# Mutations at the interface between a nanobody and a peroxiredoxin

A phenylalanine on a loop of the target, a thioredoxin-dependent peroxiredoxin from Verrucomicrobiota, sat amid aromatic and aliphatic side chains of the starting nanobody. All structures and outcomes described here were computed, and none came from experiment.

Target sequence: MKLRTAFALVSFLTMALFSFAQPLSVGADAPVVTGTTETGDALSLGDVYARQPYTLVYFYPKADTPGCTAQGCSLRDAYEELLDKGVAIIGVSADKPAAQAKFKEKYNLPFTLIADADKQVIKAFGVPLMFGVAKRSAFLIKDGKIVWADHSASTSRQAEDVLKVLAAQ

Starting nanobody sequence: QVQLQESGGGLVQAGGSLRLSCAASGTTLSTYITGWYRQAPGKERELVAGIDRGGSTYYADSVKSRFTISRDNAKNTVYLQMNSLKPEDTAVYYCAAVTWGYDFDDYWGQGTQVTVSS

Predicted structure:
């Protein structure tokens, strides 16, 4: 009787251990991974973190779709203010370099887009990936650590959200 | 409340066929990318097949030519026809759906067991 109860508990724990990836939270080390830019070049995220006091790494489902465009344009429109506050910006999706490059050019996005077709950056941040699309998410990094995370990031208000977080730092 | 309900799993001999169904309620499934994941014991959940909003389909390499995904919009149901089943196809199969616009919505079924005996 006790042995069957223990067996049932082990079965439940085993099922729970194979659940989905967990997005990184505040206090986690920012991943030091290399991504492929919209031009096809390698970019070490560790090098980006070292360039500015803050790095915003944001994730979106698919280039050149309405919500993803609103999110990118929000950050574009606030780009000079964010840069003045010491924030580098990297956008990430599972699109290939050509699609990211077209998206960046079409909407005049002034920051690097990672074409994460091999999903290395997406997985390193623990961002949920379903059917080749990443969940909309945003991470603010300072001193190699995540200081803010939004696992359901906004679209047209993305820059406003980041500026509010910076004001509270 | 959106719900996804799988059916059609079970035990089958190698070389056999099964048809999985995923019926949705609380939403219109054709507005989602919908499909199937599977998880074998001790392995990570992996993509099996998907069908996008426009009806274009895609498959994991391990199941190409053997599995067919389809959607019946009138029944709000997605199907996975699994032919030429192998013991390696043994897993819990999950129906899943994702959409985005301004909101990112994702849903998962409870899973249905498929066991392929040799």
């Amino acid at each position: 009787m006790k042995l069957r109860t223990a067996f049932a508990l082990v079965s439940f724990l085993t099922m729970a251990l194979f659940s989905f990836a967990q997005p990184l939270s505040v206090g986690a080390d920012a991943p030091v991974v290399t991504g492929t830019t919209e031009t096809g070049d390698a970019l070490s995220l560790g090098d980006v973190y070292a360039r500015q006091p803050y790095t915003l790494v944001y994730f979106y489902p698919k280039a050149d779709t309405p919500g993803c465009t609103a999110q990118g344009c929000s950050l574009r429109d606030a780009y000079e203010e964010l840069l003045d506050k010491g924030v580098a910006i990297i956008g990430v999706s599972a699109d290939k370099p050509a699609a990211q490059a077209k998206f960046k050019e079409k909407y005049n996005l002034p920051f690097t887009l990672i074409a994460d077709a091999d999903k290395q950056v997406i997985k390193a941040f623990g961002v949920p990936l379903m059917f080749g699309v990443a969940k909309r998410s945003a991470f603010l990094i300072k001193d190699g650590k995540i200081v803010w995370a939004d696992h359901s990031a906004s679209t047209s208000r993305q820059a406003e959200d980041v500026l509010k977080v910076l004001a509270a730092q | 409340q959106v719900q996804l309900q799988e059916s059609g799993g079970g035990l089958v001999q190698a070389g056999g066929s099964l048809r999985l169904s995923c019926a949705a309620s609380g939403t219109t499934l054709s507005t989602y990318i919908t499909g199937w994941y599977r998880q074998a014991p001790g392995k990570e959940r992996e993509l099996v097949a998907g069908i996008d909003r426009g009806g274009s389909t895609y498959y994991a390499d391990s199941v190409k030519s053997r599995f067919t995904i389809s959607r019946d919009n009138a029944k709000n149901t997605v199907y996975l026809q699994m032919n030429s089943l192998k013991p390696e196809d043994t897993a819990v199969y999950y129906c899943a759906a994702v959409t985005w616009g301004y909101d990112f919505d994702d849903y998962w079924g409870q899973g249905t067991q498929v066991t392929v005996s040799s």

Numbering runs sequentially along each chain rather than by an antibody scheme. The phenylalanine, target Phe131, touched binder Ile33, Tyr37, Leu47, Tyr58, Ala96 and Val98. The binder's CDR3 loop also reached target Met130, Val133 and Lys135, the stretch from Pro61 to Gly67, and Thr155. Each design was made from, and compared with, the best one so far, called the reference.

## The middle of CDR3

Tyr102Leu + Phe104Met made the modelled interaction much weaker. In the reference, binder Tyr102 lay against target Gly67 and Thr155, and binder Phe104 against target Pro61 and Lys135. With both rings replaced by more flexible side chains, the nanobody could not be placed reliably, suggesting that hydrophobicity alone was insufficient at one or both positions.

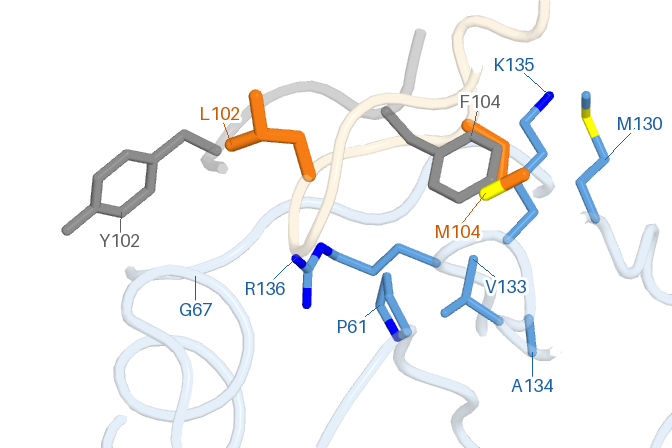
Tyr102Leu + Phe104Met overlaid on the reference pose, with old side chains in gray, new ones in orange and target residues, including Pro61, Gly67 and Lys135, in blue. These views use one predicted model apiece and draw its polar contacts as dashes; the text goes by what most predictions agree on, which may be fewer bonds.

Tyr102Ser + Phe104Met was predicted to be strongly deleterious. Small, polar serine offered little surface for target Gly67 and Thr155, and no dependable binding mode emerged. The methionine shared with the previous design was a plausible cause, but it was not tested alone.

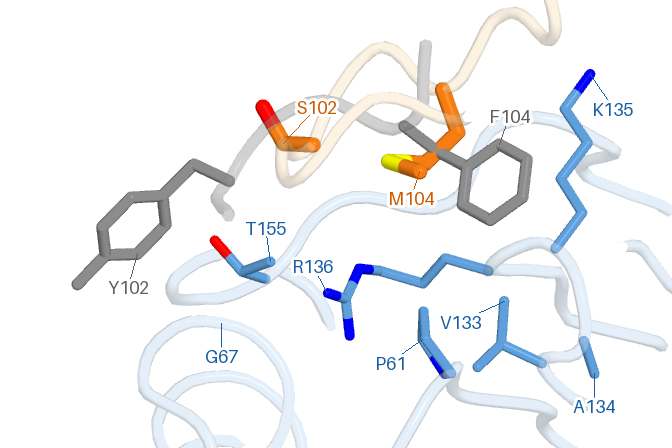
Tyr102Ser + Phe104Met overlaid on the reference pose, near target Pro61, Gly67, Lys135 and Thr155.

Gly101Leu was expected to hurt considerably. The binder's glycine had only grazed target Gly67 and Arg136, and the mutant's position on the target was uncertain. Leucine may have disturbed the local shape of the loop, although such faint contacts did not explain the loss.

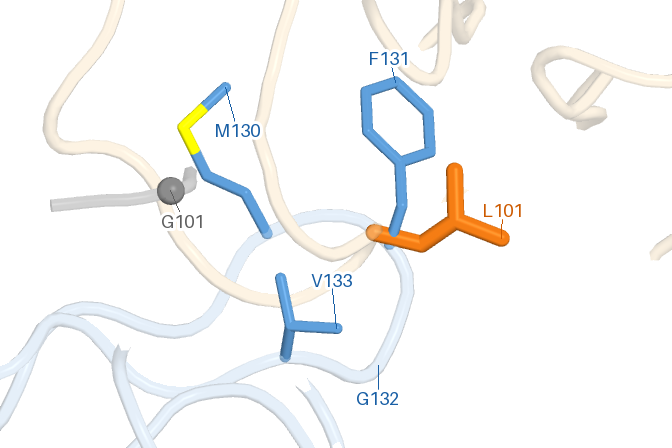
Gly101Leu overlaid on the reference pose, with target Met130 through Val133.

## CDR2 and the second half of CDR3

With Thr57Ile + Tyr102Gly, the modelled interaction became far weaker. Binder Thr57, in CDR2, had no lasting contact with the target, whereas glycine at 102 removed the ring that met target Gly67 and Thr155. Added loop flexibility could account for the poorly defined complex, but an indirect effect of isoleucine could not be excluded.

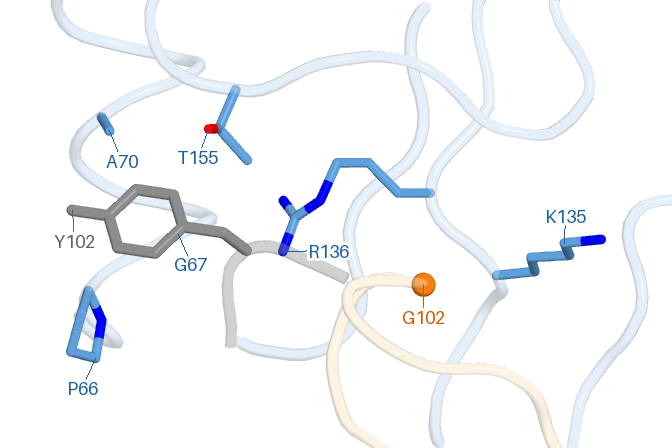
Tyr102Gly overlaid on the reference pose, near target Pro66, Gly67 and Thr155.

Asp106Leu + Tyr107Phe, at the end of CDR3, was predicted to be highly deleterious. Binder Asp106 had rested against target Met130, which binder Tyr107 only brushed. Although greater hydrophobicity might seem to suit a methionine, no reliable complex resulted. The lost carboxylate or hydroxyl may have supported the base of the loop.

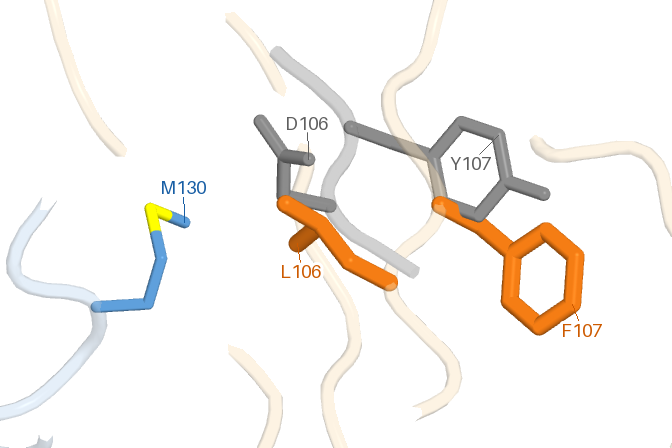
Asp106Leu + Tyr107Phe with target Met130.

Phe104Trp made the modelled interaction stronger, and this design became the reference. Where phenylalanine had touched target Pro61 and Lys135, tryptophan lay along Met130, Val133, Ala134 and Lys135. The larger indole probably covered this loop more fully, meeting both its hydrophobic side chains and the aliphatic part of the lysine. That apparently outweighed the loss of packing between binder Trp100 and target Lys62.

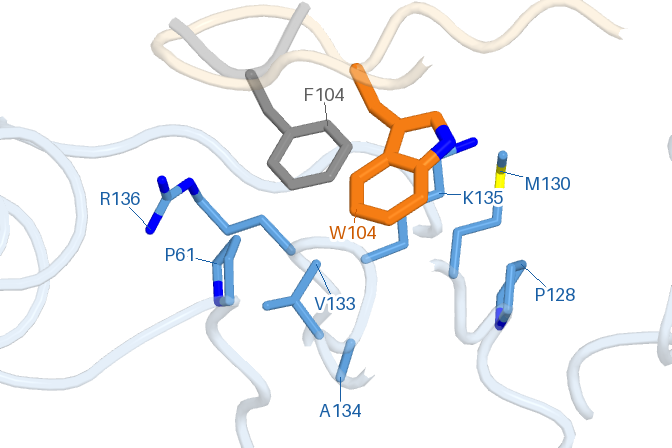
Phe104Trp among target Pro61, Met130, Val133, Ala134 and Lys135.

## The Phe131 pocket and adjoining CDR3 residues

Ala96Ile + Trp104Asp was expected to hurt severely. Binder Ala96 had lined the pocket for target Phe131, where a branched isoleucine might crowd the ring. Aspartate put a short, charged group in place of the indole that covered target Met130 and Val133 through Lys135. Either change could explain why no convincing arrangement of the two proteins was found.

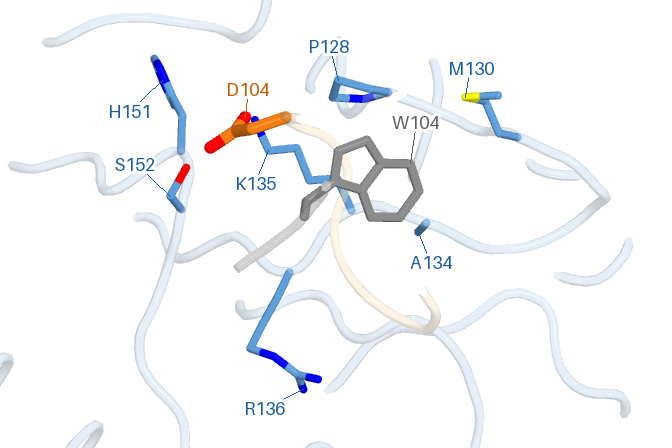
Trp104Asp overlaid on the reference pose, near target Met130, Ala134, Lys135 and Arg136.

Trp100Val was predicted to be neutral, and the reference was kept. Valine contacted target Pro61 and Val133 just as tryptophan had. This patch therefore seemed to need only a modest nonpolar surface from the binder.

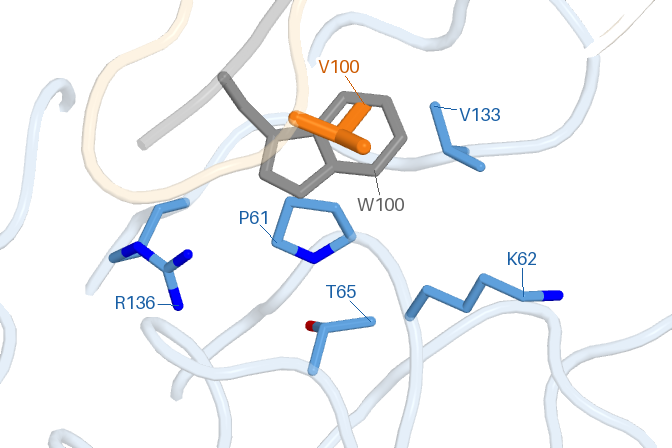
Trp100Val beside target Pro61, Lys62 and Val133.

Val98Phe + Thr99Gly weakened the modelled interaction greatly. Binder Val98 had fitted against target Met130 and Phe131, while binder Thr99 made no consistent contact. The mutant could not be positioned with confidence, perhaps because the ring was too large for the space or because glycine loosened CDR3.

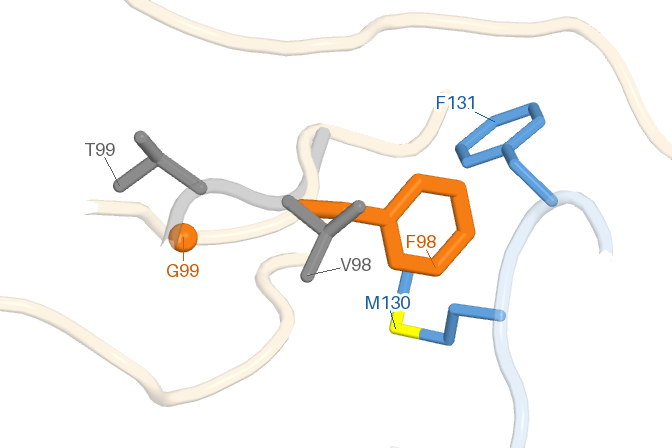
Val98Phe + Thr99Gly overlaid on the reference pose, with target Met130 and Phe131.

For Val98Tyr + Gly101Met, the predicted effect was strongly deleterious. The design placed a ring beside target Met130 and Phe131 and replaced a glycine whose backbone, in this reference, hydrogen-bonded to target Arg136. Its binding mode was unresolved. Crowding at binder position 98 would fit both aromatic substitutions, although each came with a second mutation.

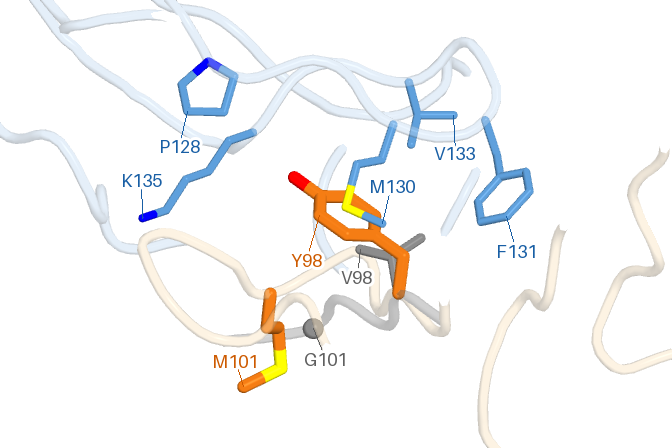
Val98Tyr + Gly101Met overlaid on the reference pose, near target Met130, Phe131 and Val133.

Tyr58Leu + Gly101Lys left the modelled interaction essentially unchanged and was not carried forward. Leucine in CDR2 only skimmed target Phe131, against which tyrosine had packed, and binder residue 101 lost its backbone hydrogen bond to target Arg136. The nanobody shifted on the target, which may have compensated. Glycine at 101 was thus not indispensable in every setting.

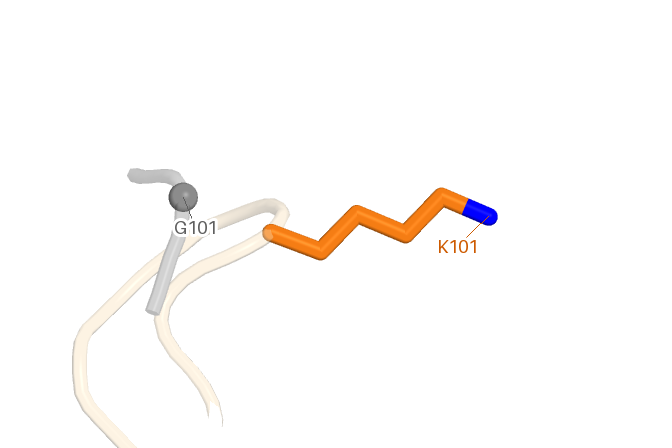
Gly101Lys, with no target residue close enough to be drawn.

## The rim of the interface

Thr34Ser + Tyr102Asp was predicted to be beneficial and became the reference, retaining Trp104. Binder residue 34, in CDR1, had marginal contact with target Phe131 before and after. Aspartate only grazed target Thr155, where tyrosine had packed, and binder Val98 ceased to pack against target Phe131. These contacts did not explain the gain, and neither mutation could be credited alone. The result did show that a ring at 102 was dispensable in this background.

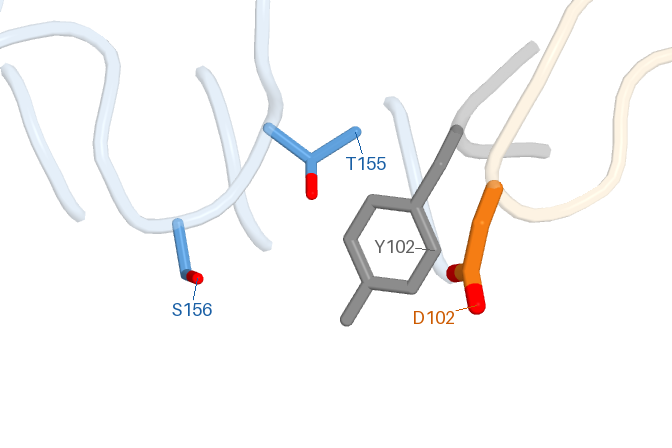
Tyr102Asp near target Thr155 and Ser156.

Asp106Trp was expected to hurt. The new indole reached target Pro128 as well as Met130, binder Trp100 gained a hydrogen bond to target Thr65, and binder Trp108 met target Phe20. However, binder Trp104 lost its contact with Met130. Competition between bulky neighbors for that methionine may have cost more than the added contacts supplied.

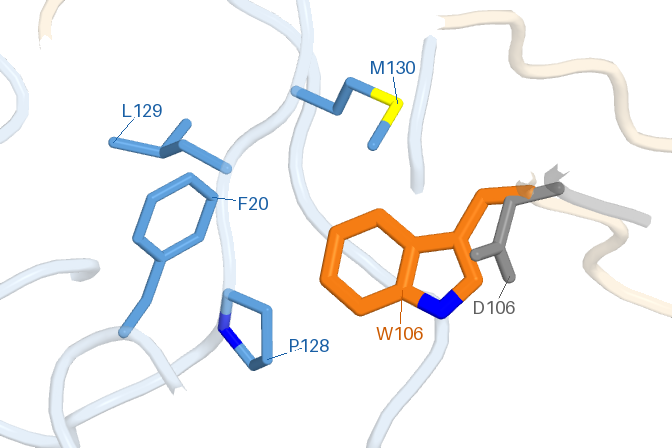
Asp106Trp with target Phe20, Pro128, Leu129 and Met130.

## The surfaces facing Phe131, Pro61 and Val133

Tyr58Phe + Trp100Tyr strengthened the modelled interaction, and both mutations entered the reference. Binder Phe58 kept a ring against target Phe131 while shedding a hydroxyl. Binder Tyr100 held target Pro61 and Val133 but not Lys62, which tryptophan had again touched in the preceding reference. A less polar pocket wall or a more compact ring at 100 could have helped, but their effects were not separated.

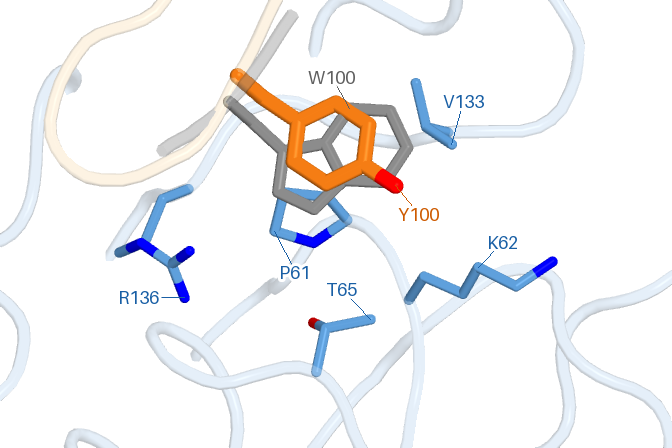
Trp100Tyr beside target Pro61, Lys62 and Val133.

Val98Thr + Tyr100Phe was predicted to be markedly deleterious. Binder Thr98 touched target Phe131 as well as Met130, and binder Phe100 kept target Pro61 and Val133 while adding a backbone hydrogen bond to Arg136. Elsewhere, binder Tyr94 lost target Phe18, and binder Trp104 lost target Val133. Those losses, or the cost of placing threonine's hydroxyl among nonpolar groups, may have dominated, though removal of the tyrosine hydroxyl could also have contributed.

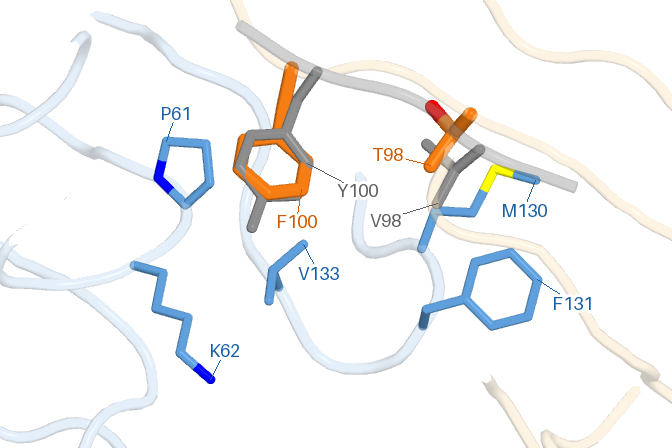
Val98Thr + Tyr100Phe among target Pro61, Met130, Phe131 and Val133.

Trp104Pro made the modelled interaction far weaker. Proline kept none of the indole's contacts with target Met130, Val133, Ala134 and Lys135, and the nanobody moved. Binder Tyr100 left target Val133, packed against Lys62 and Thr65, and formed a backbone-to-backbone hydrogen bond with Gly67, while binder Tyr94 lost target Phe18. The indole had probably anchored CDR3, and proline may also have distorted the loop.

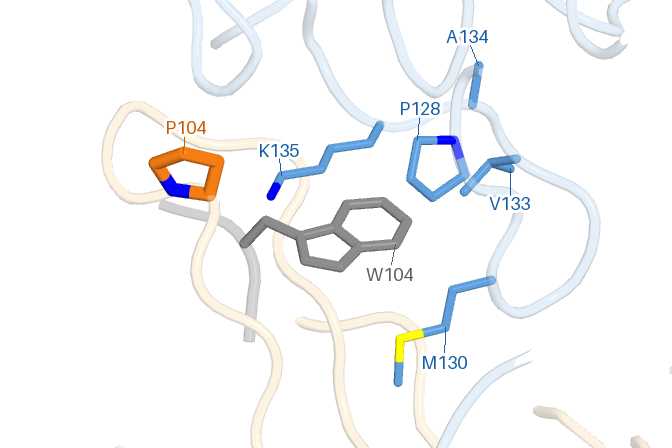
Trp104Pro with target Met130, Val133, Ala134 and Lys135.

## The interface as a whole

The best design carried Thr34Ser + Tyr58Phe + Trp100Tyr + Tyr102Asp + Phe104Trp. Its interface was predicted with confidence, and its modelled interaction was much stronger than that of the starting nanobody.

Final nanobody sequence: QVQLQESGGGLVQAGGSLRLSCAASGTTLSTYISGWYRQAPGKERELVAGIDRGGSTFYADSVKSRFTISRDNAKNTVYLQMNSLKPEDTAVYYCAAVTYGDDWDDYWGQGTQVTVSS

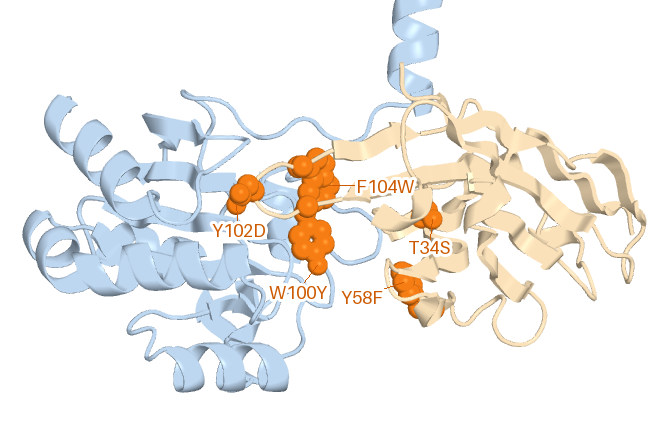
The whole final complex, with the target in pale blue, the binder in pale orange and the side chains that differ from the start as orange spheres.

The predictions favored a binder that enclosed target Phe131 in a largely nonpolar pocket of Ile33, Tyr37, Leu47, Phe58 and Ala96, with Tyr37 hydrogen-bonded to the Phe131 backbone. Binder Val98, Asp106 and Trp108 surrounded target Met130, and binder Tyr94 met target Phe18. The clearest single preference was for tryptophan at binder position 104, spanning target Met130 and Val133 through Lys135. Position 100 appeared to need nonpolar surface against target Pro61 and Val133 but accepted different sizes. Binder Gly101 offered its backbone to target Arg136, and position 102 could carry a small, charged side chain.

The predictions disfavored proline at 104, tryptophan at 106 and leucine at 101, each tested alone. Paired mutations argued more tentatively against methionine or aspartate at 104, extra bulk at 96, and aromatic or polar replacements at 98. Overall, they favored preserving the fit around the target's Met130 to Lys135 loop over adding contacts at its edges.